The target is the Complex 1 LYR protein domain-containing protein from Chloropicon.

Target sequence: MASSTQVGHLFRQYMRAAQKFPDVNVREFLKRRGREEFRKHANETDGTKLKKIITEGEKSIAMIERTSLVYGIYAPKHPSVLMK

Starting antibody Fv, with heavy (HC) and light (LC) chains each numbered sequentially: VH: EVQLQESGPSLVKPSQTLSLTCSVTGDKSSSKVFSWIRKFPGNKLEYMGYIGKRGEIYYHPSLKSRISITRDTSKNQHYLQLSSVTTEDTATYYCANFPRMYWGEGTLVTVSA VL: DIVLTQSPATLSVTPGDSVSLSCRASQSVDFFLHWYQQKSHESPRLLIKYAFFLDSGIPSRFSGSGSGTDFTLSINSVETEDFGMYFCQQVETFELTFGGGTKLEIK

Predicted starting complex, target first:
Amino acid sequence: MASSTQVGHLFRQYMRAAQKFPDVNVREFLKRRGREEFRKHANETDGTKLKKIITEGEKSIAMIERTSLVYGIYAPKHPSVLMK
Amino acid sequence: EVQLQESGPSLVKPSQTLSLTCSVTGDKSSSKVFSWIRKFPGNKLEYMGYIGKRGEIYYHPSLKSRISITRDTSKNQHYLQLSSVTTEDTATYYCANFPRMYWGEGTLVTVSA
Amino acid sequence: DIVLTQSPATLSVTPGDSVSLSCRASQSVDFFLHWYQQKSHESPRLLIKYAFFLDSGIPSRFSGSGSGTDFTLSINSVETEDFGMYFCQQVETFELTFGGGTKLEIK
Repeated sequence: MASSTQVGHLFRQYMRAAQKFPDVNVREFLKRRGREEFRKHANETDGTKLKKIITEGEKSIAMIERTSLVYGIYAPKHPSVLMK
Repeated sequence: EVQLQESGPSLVKPSQTLSLTCSVTGDKSSSKVFSWIRKFPGNKLEYMGYIGKRGEIYYHPSLKSRISITRDTSKNQHYLQLSSVTTEDTATYYCANFPRMYWGEGTLVTVSA
Repeated sequence: DIVLTQSPATLSVTPGDSVSLSCRASQSVDFFLHWYQQKSHESPRLLIKYAFFLDSGIPSRFSGSGSGTDFTLSINSVETEDFGMYFCQQVETFELTFGGGTKLEIK
């Protein structure tokens, strides 16, 4: 069932994924972009368009989760950043 | 200051195993995520793989059957082994430390009969 | 596999010129792209992370833009110290693919 309820659940999933991104600049950028995209589609009722919104959102969540793992493995905060 | 230094043989024969060591000196609080990257003739760079803080391993798929990255935390060293080398493995090999991308000076390894 | 194509291969300029270097990805990497500088006899240095965030200590004459598949590194008023190789790297996947590089040289 492609519906506005599914879009709302998807947005919550997206924001949860974005919030976990370790870099503050990337995290805040992803959150801002997600809010803008959700607002753009908040009143959409066409089933075909809703399916596309859900598919693109799922791709975005997967990308955020993958890139968060890439970042988290390679780039934890360095305790001596001030000395460099 | 964190410093990374690669060491090992500069000449390796085809079919042998290339073995390199990366020695890390400086601030002990540096990341323990260590990577190997190589630069081919013609300036192409290839990310080979890493060993993470908790021992997580990633190997580039094209190298997965031939590569081993290991470490000795008591010596502050990590190691690259690349088996069954060919002349196409001739490159400058760098070790690197994320996230600040501190790179070693690099060591040229030539694979030649 | 994601392929990153950098152009031009070589760019000859006079100090003071402003330049743009291109990196094109074979598929979208969103904004997950880094830029590095490598001077002669030196190791690579991170300049820009995530398409547009200058790394700490990098001069403001460097800037990055683009998203998806097309990315640009700009240098406003090239200094003599800026000559060398420039590489892009995608960090959207664990392969961490590098581009082929652009050589910035003095005219």

All structures here are modelled, and every effect on binding comes from computation rather than experiment.

## Trial 1

Q: HC F98 rests on the target's Y74, LC F32 on its F21, V26, M63 and T67, and LC F52 on its F29. What do HC F98V, LC F32N and LC F52I do together?

A: They are expected to reduce affinity, so the starting sequence remains the working design. The variant cannot be placed reliably on the target. Losing three rings probably costs hydrophobic packing, though their shares are unknown.

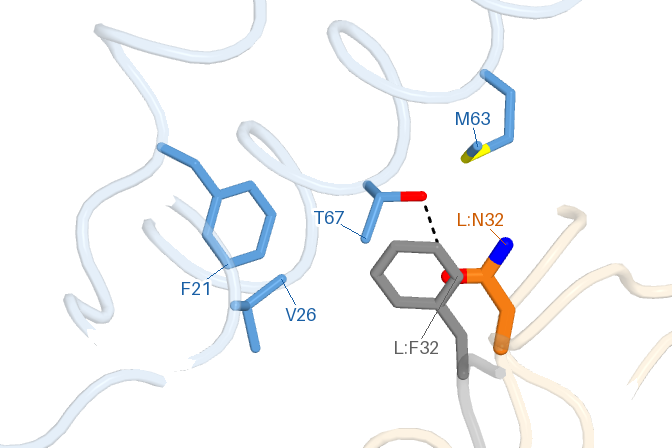
LC F32N with target F21, V26, M63 and T67; in close-ups the old side chain is gray, the new one orange and the target's residues blue. In every panel, a dashed line is a polar contact in that particular model; the text follows the consensus of the predictions, so the two can differ.

## Trial 2

Q: HC K53 touches target P76, LC Y50 touches V26 and Y71, and LC F32 lies in its hydrophobic patch. How do HC K53W, LC F32Q and LC Y50G fare?

A: Computed binding goes down sharply, and they are discarded. Again no dependable pose emerges. A polar glutamine and a glycine are plausibly poor substitutes for rings on a largely nonpolar surface.

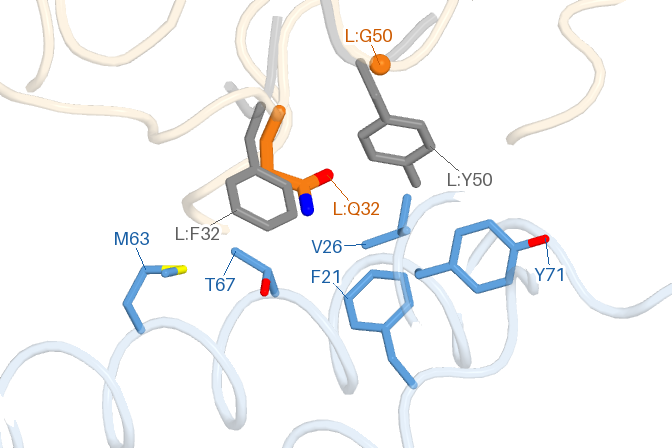
LC F32Q and LC Y50G laid onto the earlier pose, with target F21, V26, M63, T67 and Y71.

## Trial 3

Q: In CDR-L3, LC V91 grazes target T67 and V70, and LC L96 grazes V70 and Y74. LC E92 contacts M63 and T67 and forms a salt bridge with R66. What follows from LC V91G, E92Y and L96V?

A: The combination is predicted to be beneficial and becomes the working design. The pose shifts. LC Y92 lies against M63 and hydrogen-bonds to R66, while LC V96 makes no lasting contact. Target Y71 gains hydrogen bonds from the LC G91 backbone and LC H34, plus packing from LC F32 and H34.

HC Y50 loses I73 and LC F32 loses V26, but the closer fit around Y71 may outweigh this. No single mutation can be credited.

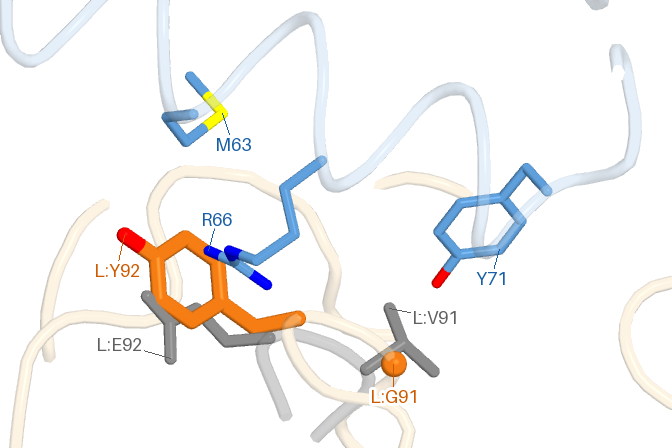
LC E92Y and LC V91G with target M63, R66 and Y71, the old binder laid onto the new pose.

## Trial 4

Q: LC F31, in CDR-L1, spans target V26, F29, L30 and R33. What does LC F31I change?

A: It is expected to enhance affinity and joins the working design. Isoleucine touches only V26 and F29. Fewer contacts do not explain a gain, but a compact side chain may sit more comfortably against this helix.

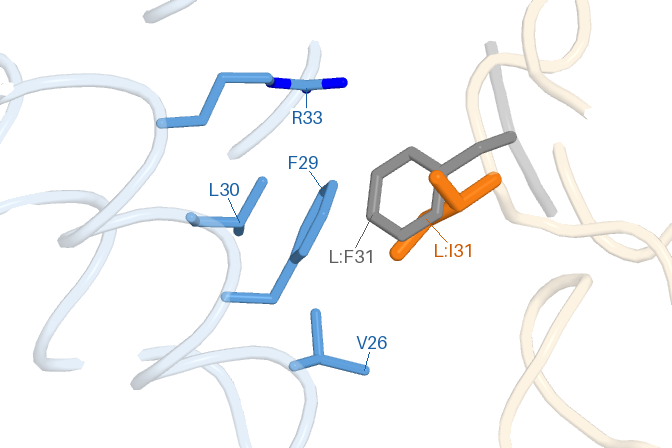
LC F31I with target V26, F29, L30 and R33.

## Trial 5

Q: LC F53 leans on target N25. LC Y92 contacts M63, R66 and T67 and hydrogen-bonds to R66. Where do LC F53L and Y92I leave us?

A: The pair is predicted to be roughly neutral and is not kept. LC L53 still meets N25, LC I92 retains only M63, and LC I31 loses V26. The bonds to R66 seem dispensable here, unless the leucine offsets their loss.

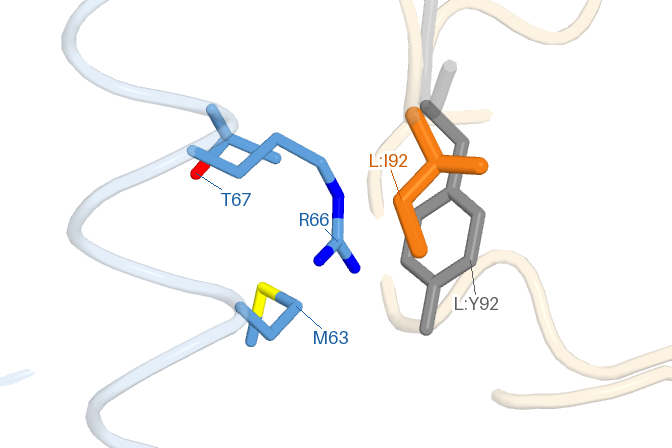
LC Y92I with target M63, R66 and T67.

## Trial 6

Q: HC V33 and LC V29 have no stable contact with the target, while LC F94 covers its L69 and V70. What about HC V33A, LC V29I and LC F94L?

A: Computed binding hardly moves, and the working design stands. HC A33 brushes Y74, LC I29 stays clear of the target, and LC L94 keeps V70 alone. Either losing L69 costs little or the other mutations compensate.

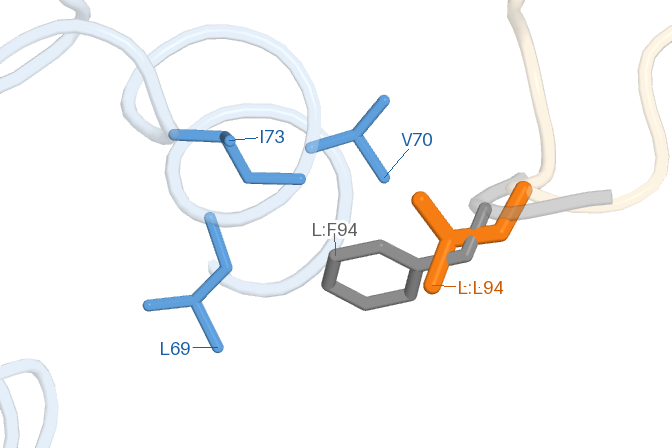
LC F94L with target L69, V70 and I73.

## Trial 7

Q: HC F98 now only skims target Y74, LC I31 contacts V26 and F29, and LC F53 contacts N25. What is the effect of HC F98W, LC I31V and LC F53I?

A: The variant scores far below the working design and is dropped. Its pose is too uncertain to read. Tryptophan might crowd the interface while the smaller residues leave gaps, but this trial cannot separate them.

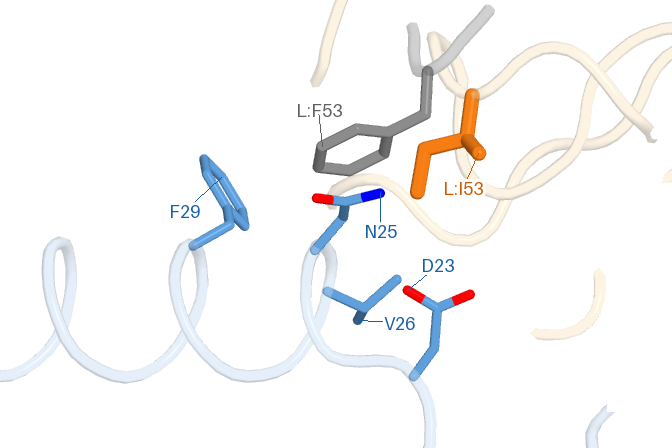
LC F53I with target D23, N25, V26 and F29.

## Trial 8

Q: LC F94 sits on target L69 and V70. What does LC F94L do by itself?

A: It is predicted to be strongly deleterious and is not kept. Leucine holds only V70, and the pose shifts. HC F98 gains Y71 and LC F53 gains V26, but LC I31 loses V26 and LC F32 loses Y71. The ring may steady the whole arrangement, which suggests that the accompanying mutations in trial 6 masked its loss.

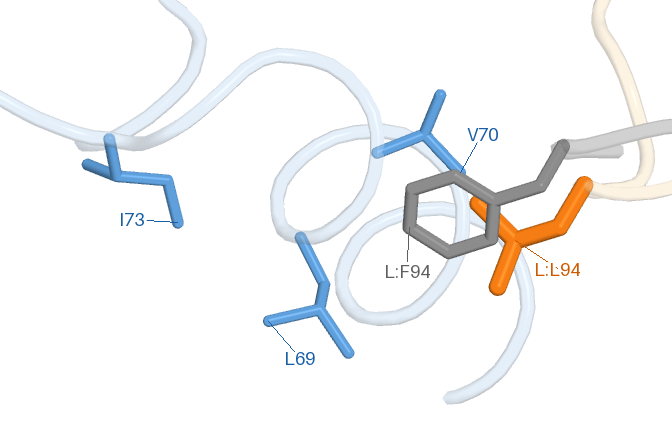
LC F94L with target L69, V70 and I73.

## Trial 9

Q: HC K53, in CDR-H2, no longer has a consistent target contact. HC P99, in CDR-H3, touches target Y71 and Y74. How do HC K53Y and P99A compare?

A: Computed binding goes up, and both enter the working design. HC Y53 settles on A75 and P76, while HC A99 keeps Y71 and gives up Y74. A flat ring suits a proline-containing loop, although replacing the antibody's own rigid proline could also contribute.

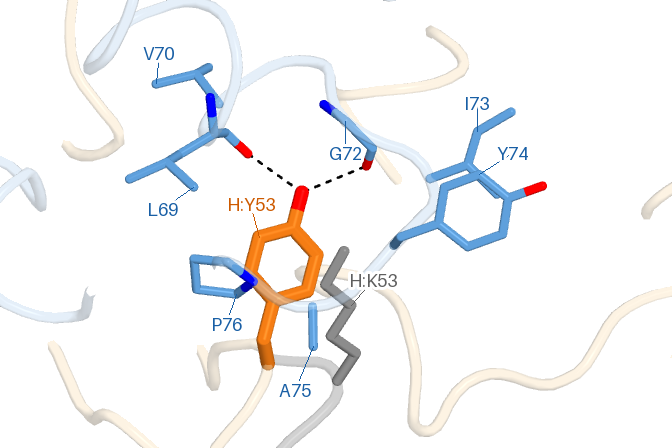
HC K53Y with target residues including Y74, A75 and P76, the old binder laid onto the new pose.

## Trial 10

Q: LC F53 contacts target N25, the LC G91 backbone bonds to Y71, and LC Y92 contacts M63 and hydrogen-bonds to R66. What comes of LC F53W, G91L and Y92F?

A: They are expected to reduce affinity and are set aside. Yet LC W53 adds V26 and F29, LC L91 packs against V70, Y71 and Y74 while keeping its backbone bond, and HC R54 bonds to the G72 backbone. LC F92 adds T67 but bonds to R66 only through its backbone. LC H34 stops packing on Y71, so crowding there may cancel the gains.

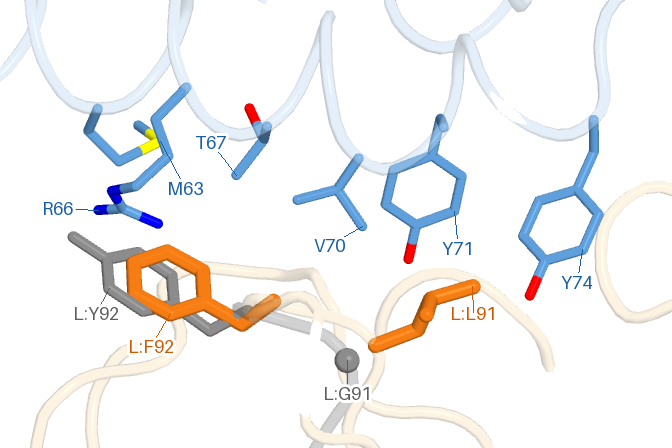
LC Y92F and LC G91L with target M63, R66, T67, V70, Y71 and Y74.

## Trial 11

Q: LC F52, in CDR-L2, has one partner, target F29. What happens with LC F52S?

A: Computed binding falls steeply, so phenylalanine stays. Serine makes no sustained contact. Small and polar, it presumably leaves F29 uncovered where two rings had met.

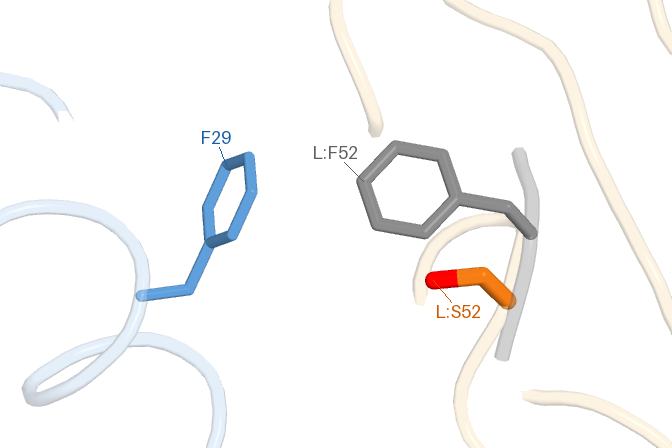
LC F52S with target F29.

## Trial 12

Q: HC S31 has no regular target contact, HC R54 hydrogen-bonds to the backbone of target P76, and LC F94 now reaches L69, V70 and L82. How do HC S31R, HC R54S and LC F94L perform?

A: They score far below the working design, which is unchanged. The pose shifts, HC R31 finds no partner, HC S54 merely grazes P76, and LC L94 holds only V70. LC F94L was costly alone, so the lost hydrogen bond need not be responsible.

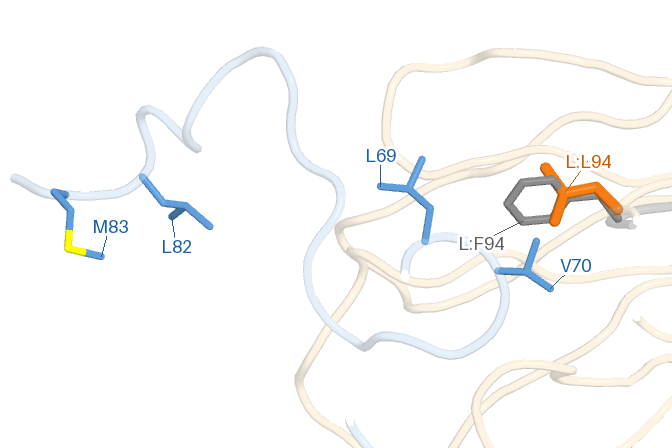
LC F94L with target L69, V70, L82 and M83.

## Trial 13

Q: LC D30 forms a salt bridge with target R33 and touches M63. LC F32 contacts F21, M63, T67 and Y71, and HC S31 has no steady partner. What do HC S31L, LC D30Y and LC F32W bring?

A: A large drop in affinity is expected, and none is retained. Neither HC L31 nor LC Y30 engages the target, and LC W32 trades Y71 for V26. In the shifted pose, LC I31 loses V26, LC Y50 loses F21, and LC Y92 loses its hydrogen bond to R66. The missing charge pair and the bulkier ring are both plausible causes.

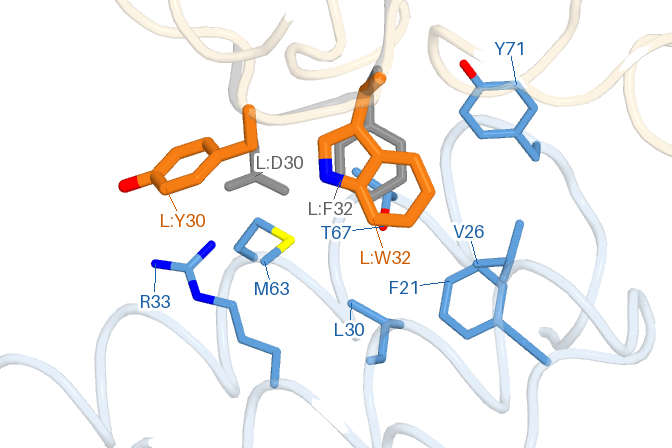
LC F32W and LC D30Y with target residues including F21, V26, R33, M63, T67 and Y71.

## Trial 14

Q: LC F53 lies against target N25. What is the result of LC F53I alone?

A: The mutation is predicted to be highly deleterious and is discarded. Isoleucine still touches N25, so the contacts do not explain this. Leucine was tolerated alongside another mutation in trial 5, hinting that branching next to the backbone suits this position poorly.

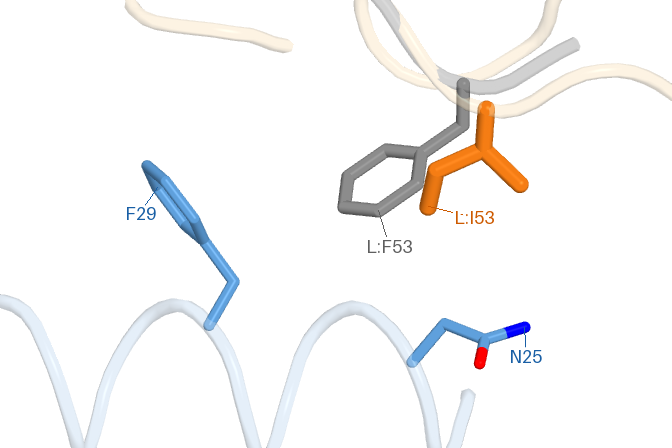
LC F53I with target N25 and F29.

## Trial 15

Q: The neighbors LC F52 and F53 meet target F29 and N25, respectively. What do LC F52I and F53A do?

A: Computed binding goes down a long way, and the working design keeps both rings. No trustworthy pose is found. Shrinking both side chains probably removes much of the surface that CDR-L2 offers this helix.

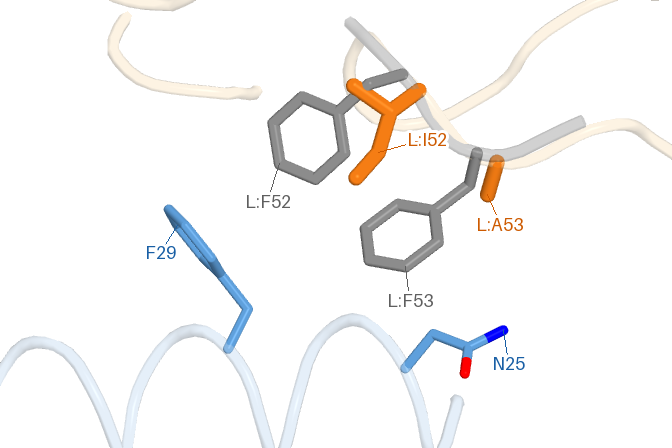
LC F53A and LC F52I with target N25 and F29.

## Trial 16

Q: LC I31 nestles against target V26 and F29. How does LC I31M fare?

A: It scores well below the working design and is dropped. Methionine keeps F29 but loses V26 as the pose shifts. Its long, flexible chain may locate the loop less firmly than isoleucine does.

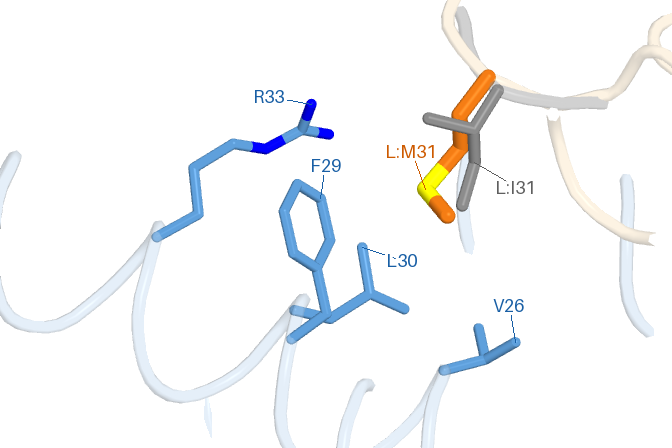
LC I31M with target V26, F29, L30 and R33.

## Trial 17

Q: LC I31L puts an isomer where isoleucine meets target V26 and F29. What is the effect?

A: Leucine is expected to reduce affinity greatly, so isoleucine stays. Both contacts survive, but the pose shifts. With size and hydrophobicity nearly equal, side-chain shape is the likely difference.

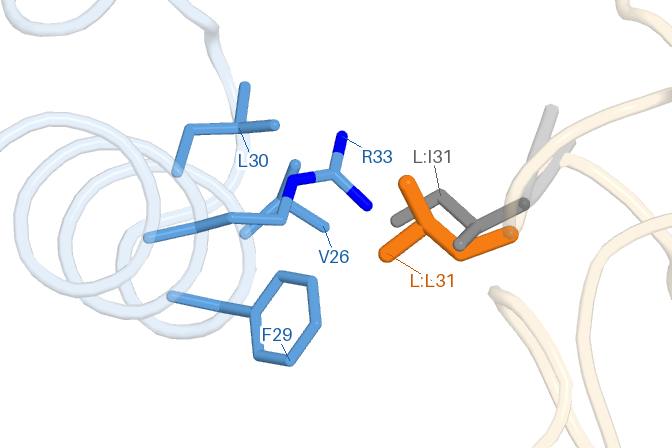
LC I31L with target V26, F29, L30 and R33.

## Trial 18

Q: HC Y53 contacts target A75 and P76. LC Y50 contacts F21, D23, V26 and Y71, and LC F94 contacts L69, V70 and L82. What follows from HC Y53F, LC Y50F and LC F94L?

A: The set is predicted to be deleterious and is not adopted. HC F53 keeps P76, loses A75 and forms a backbone-to-backbone hydrogen bond with I73. LC F50 loses F21, and LC L94 retains only V70. LC F94L could account for the decline, leaving the value of the two hydroxyls unresolved.

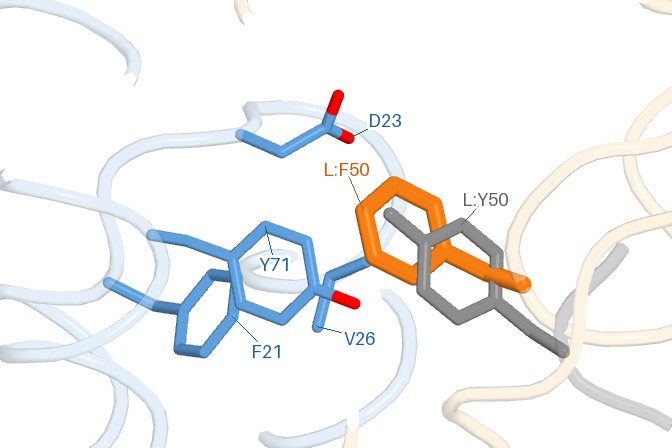
LC Y50F with target F21, D23, V26 and Y71.

## The final design

The best design overall comes from trial 9 and carries HC K53Y and P99A with LC F31I, V91G, E92Y and L96V. Its computed binding is far above that of the start, and its interface is modelled with confidence.

Final sequence: VH: EVQLQESGPSLVKPSQTLSLTCSVTGDKSSSKVFSWIRKFPGNKLEYMGYIGYRGEIYYHPSLKSRISITRDTSKNQHYLQLSSVTTEDTATYYCANFARMYWGEGTLVTVSA VL: DIVLTQSPATLSVTPGDSVSLSCRASQSVDIFLHWYQQKSHESPRLLIKYAFFLDSGIPSRFSGSGSGTDFTLSINSVETEDFGMYFCQQGYTFEVTFGGGTKLEIK

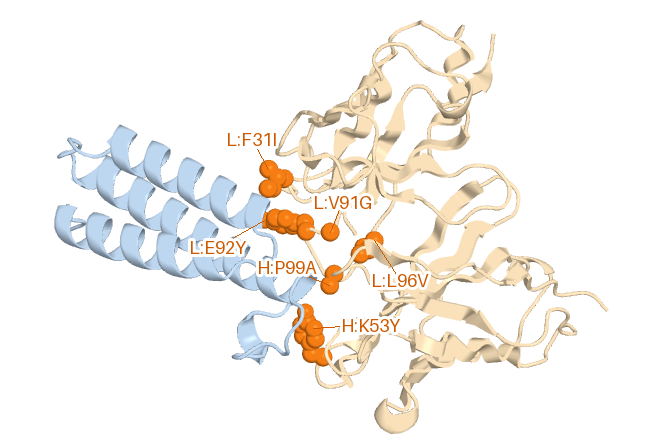
The final complex, with the target pale blue, the binder pale orange and the side chains that differ from the start as orange spheres.

## What this target wants

The predictions favor a largely aromatic light-chain surface, with the clearest evidence from single mutations. They prefer isoleucine at LC 31 against target V26 and F29, and phenylalanine at LC 52 against F29, at LC 53 against N25, and at LC 94 against L69, V70 and L82.

Target Y71 is the hub of the model, surrounded by LC F32, H34, Y50 and G91 and HC A99 and M101. Combined mutations suggest keeping the rings at LC 32 and 50, a small residue at LC 91, and an aromatic at HC 53 for target P76. LC Y92 meets M63 and R66, though it appears replaceable. Salt bridges from LC D30 to target R33 and LC K49 to target D23 complete the picture, but neither is tested alone.

The predictions disfavor leucine or methionine at LC 31, serine at LC 52, isoleucine at LC 53 and, in most settings, leucine at LC 94. They also argue against adding bulk merely to gain contacts, since fit appears to matter more on this target.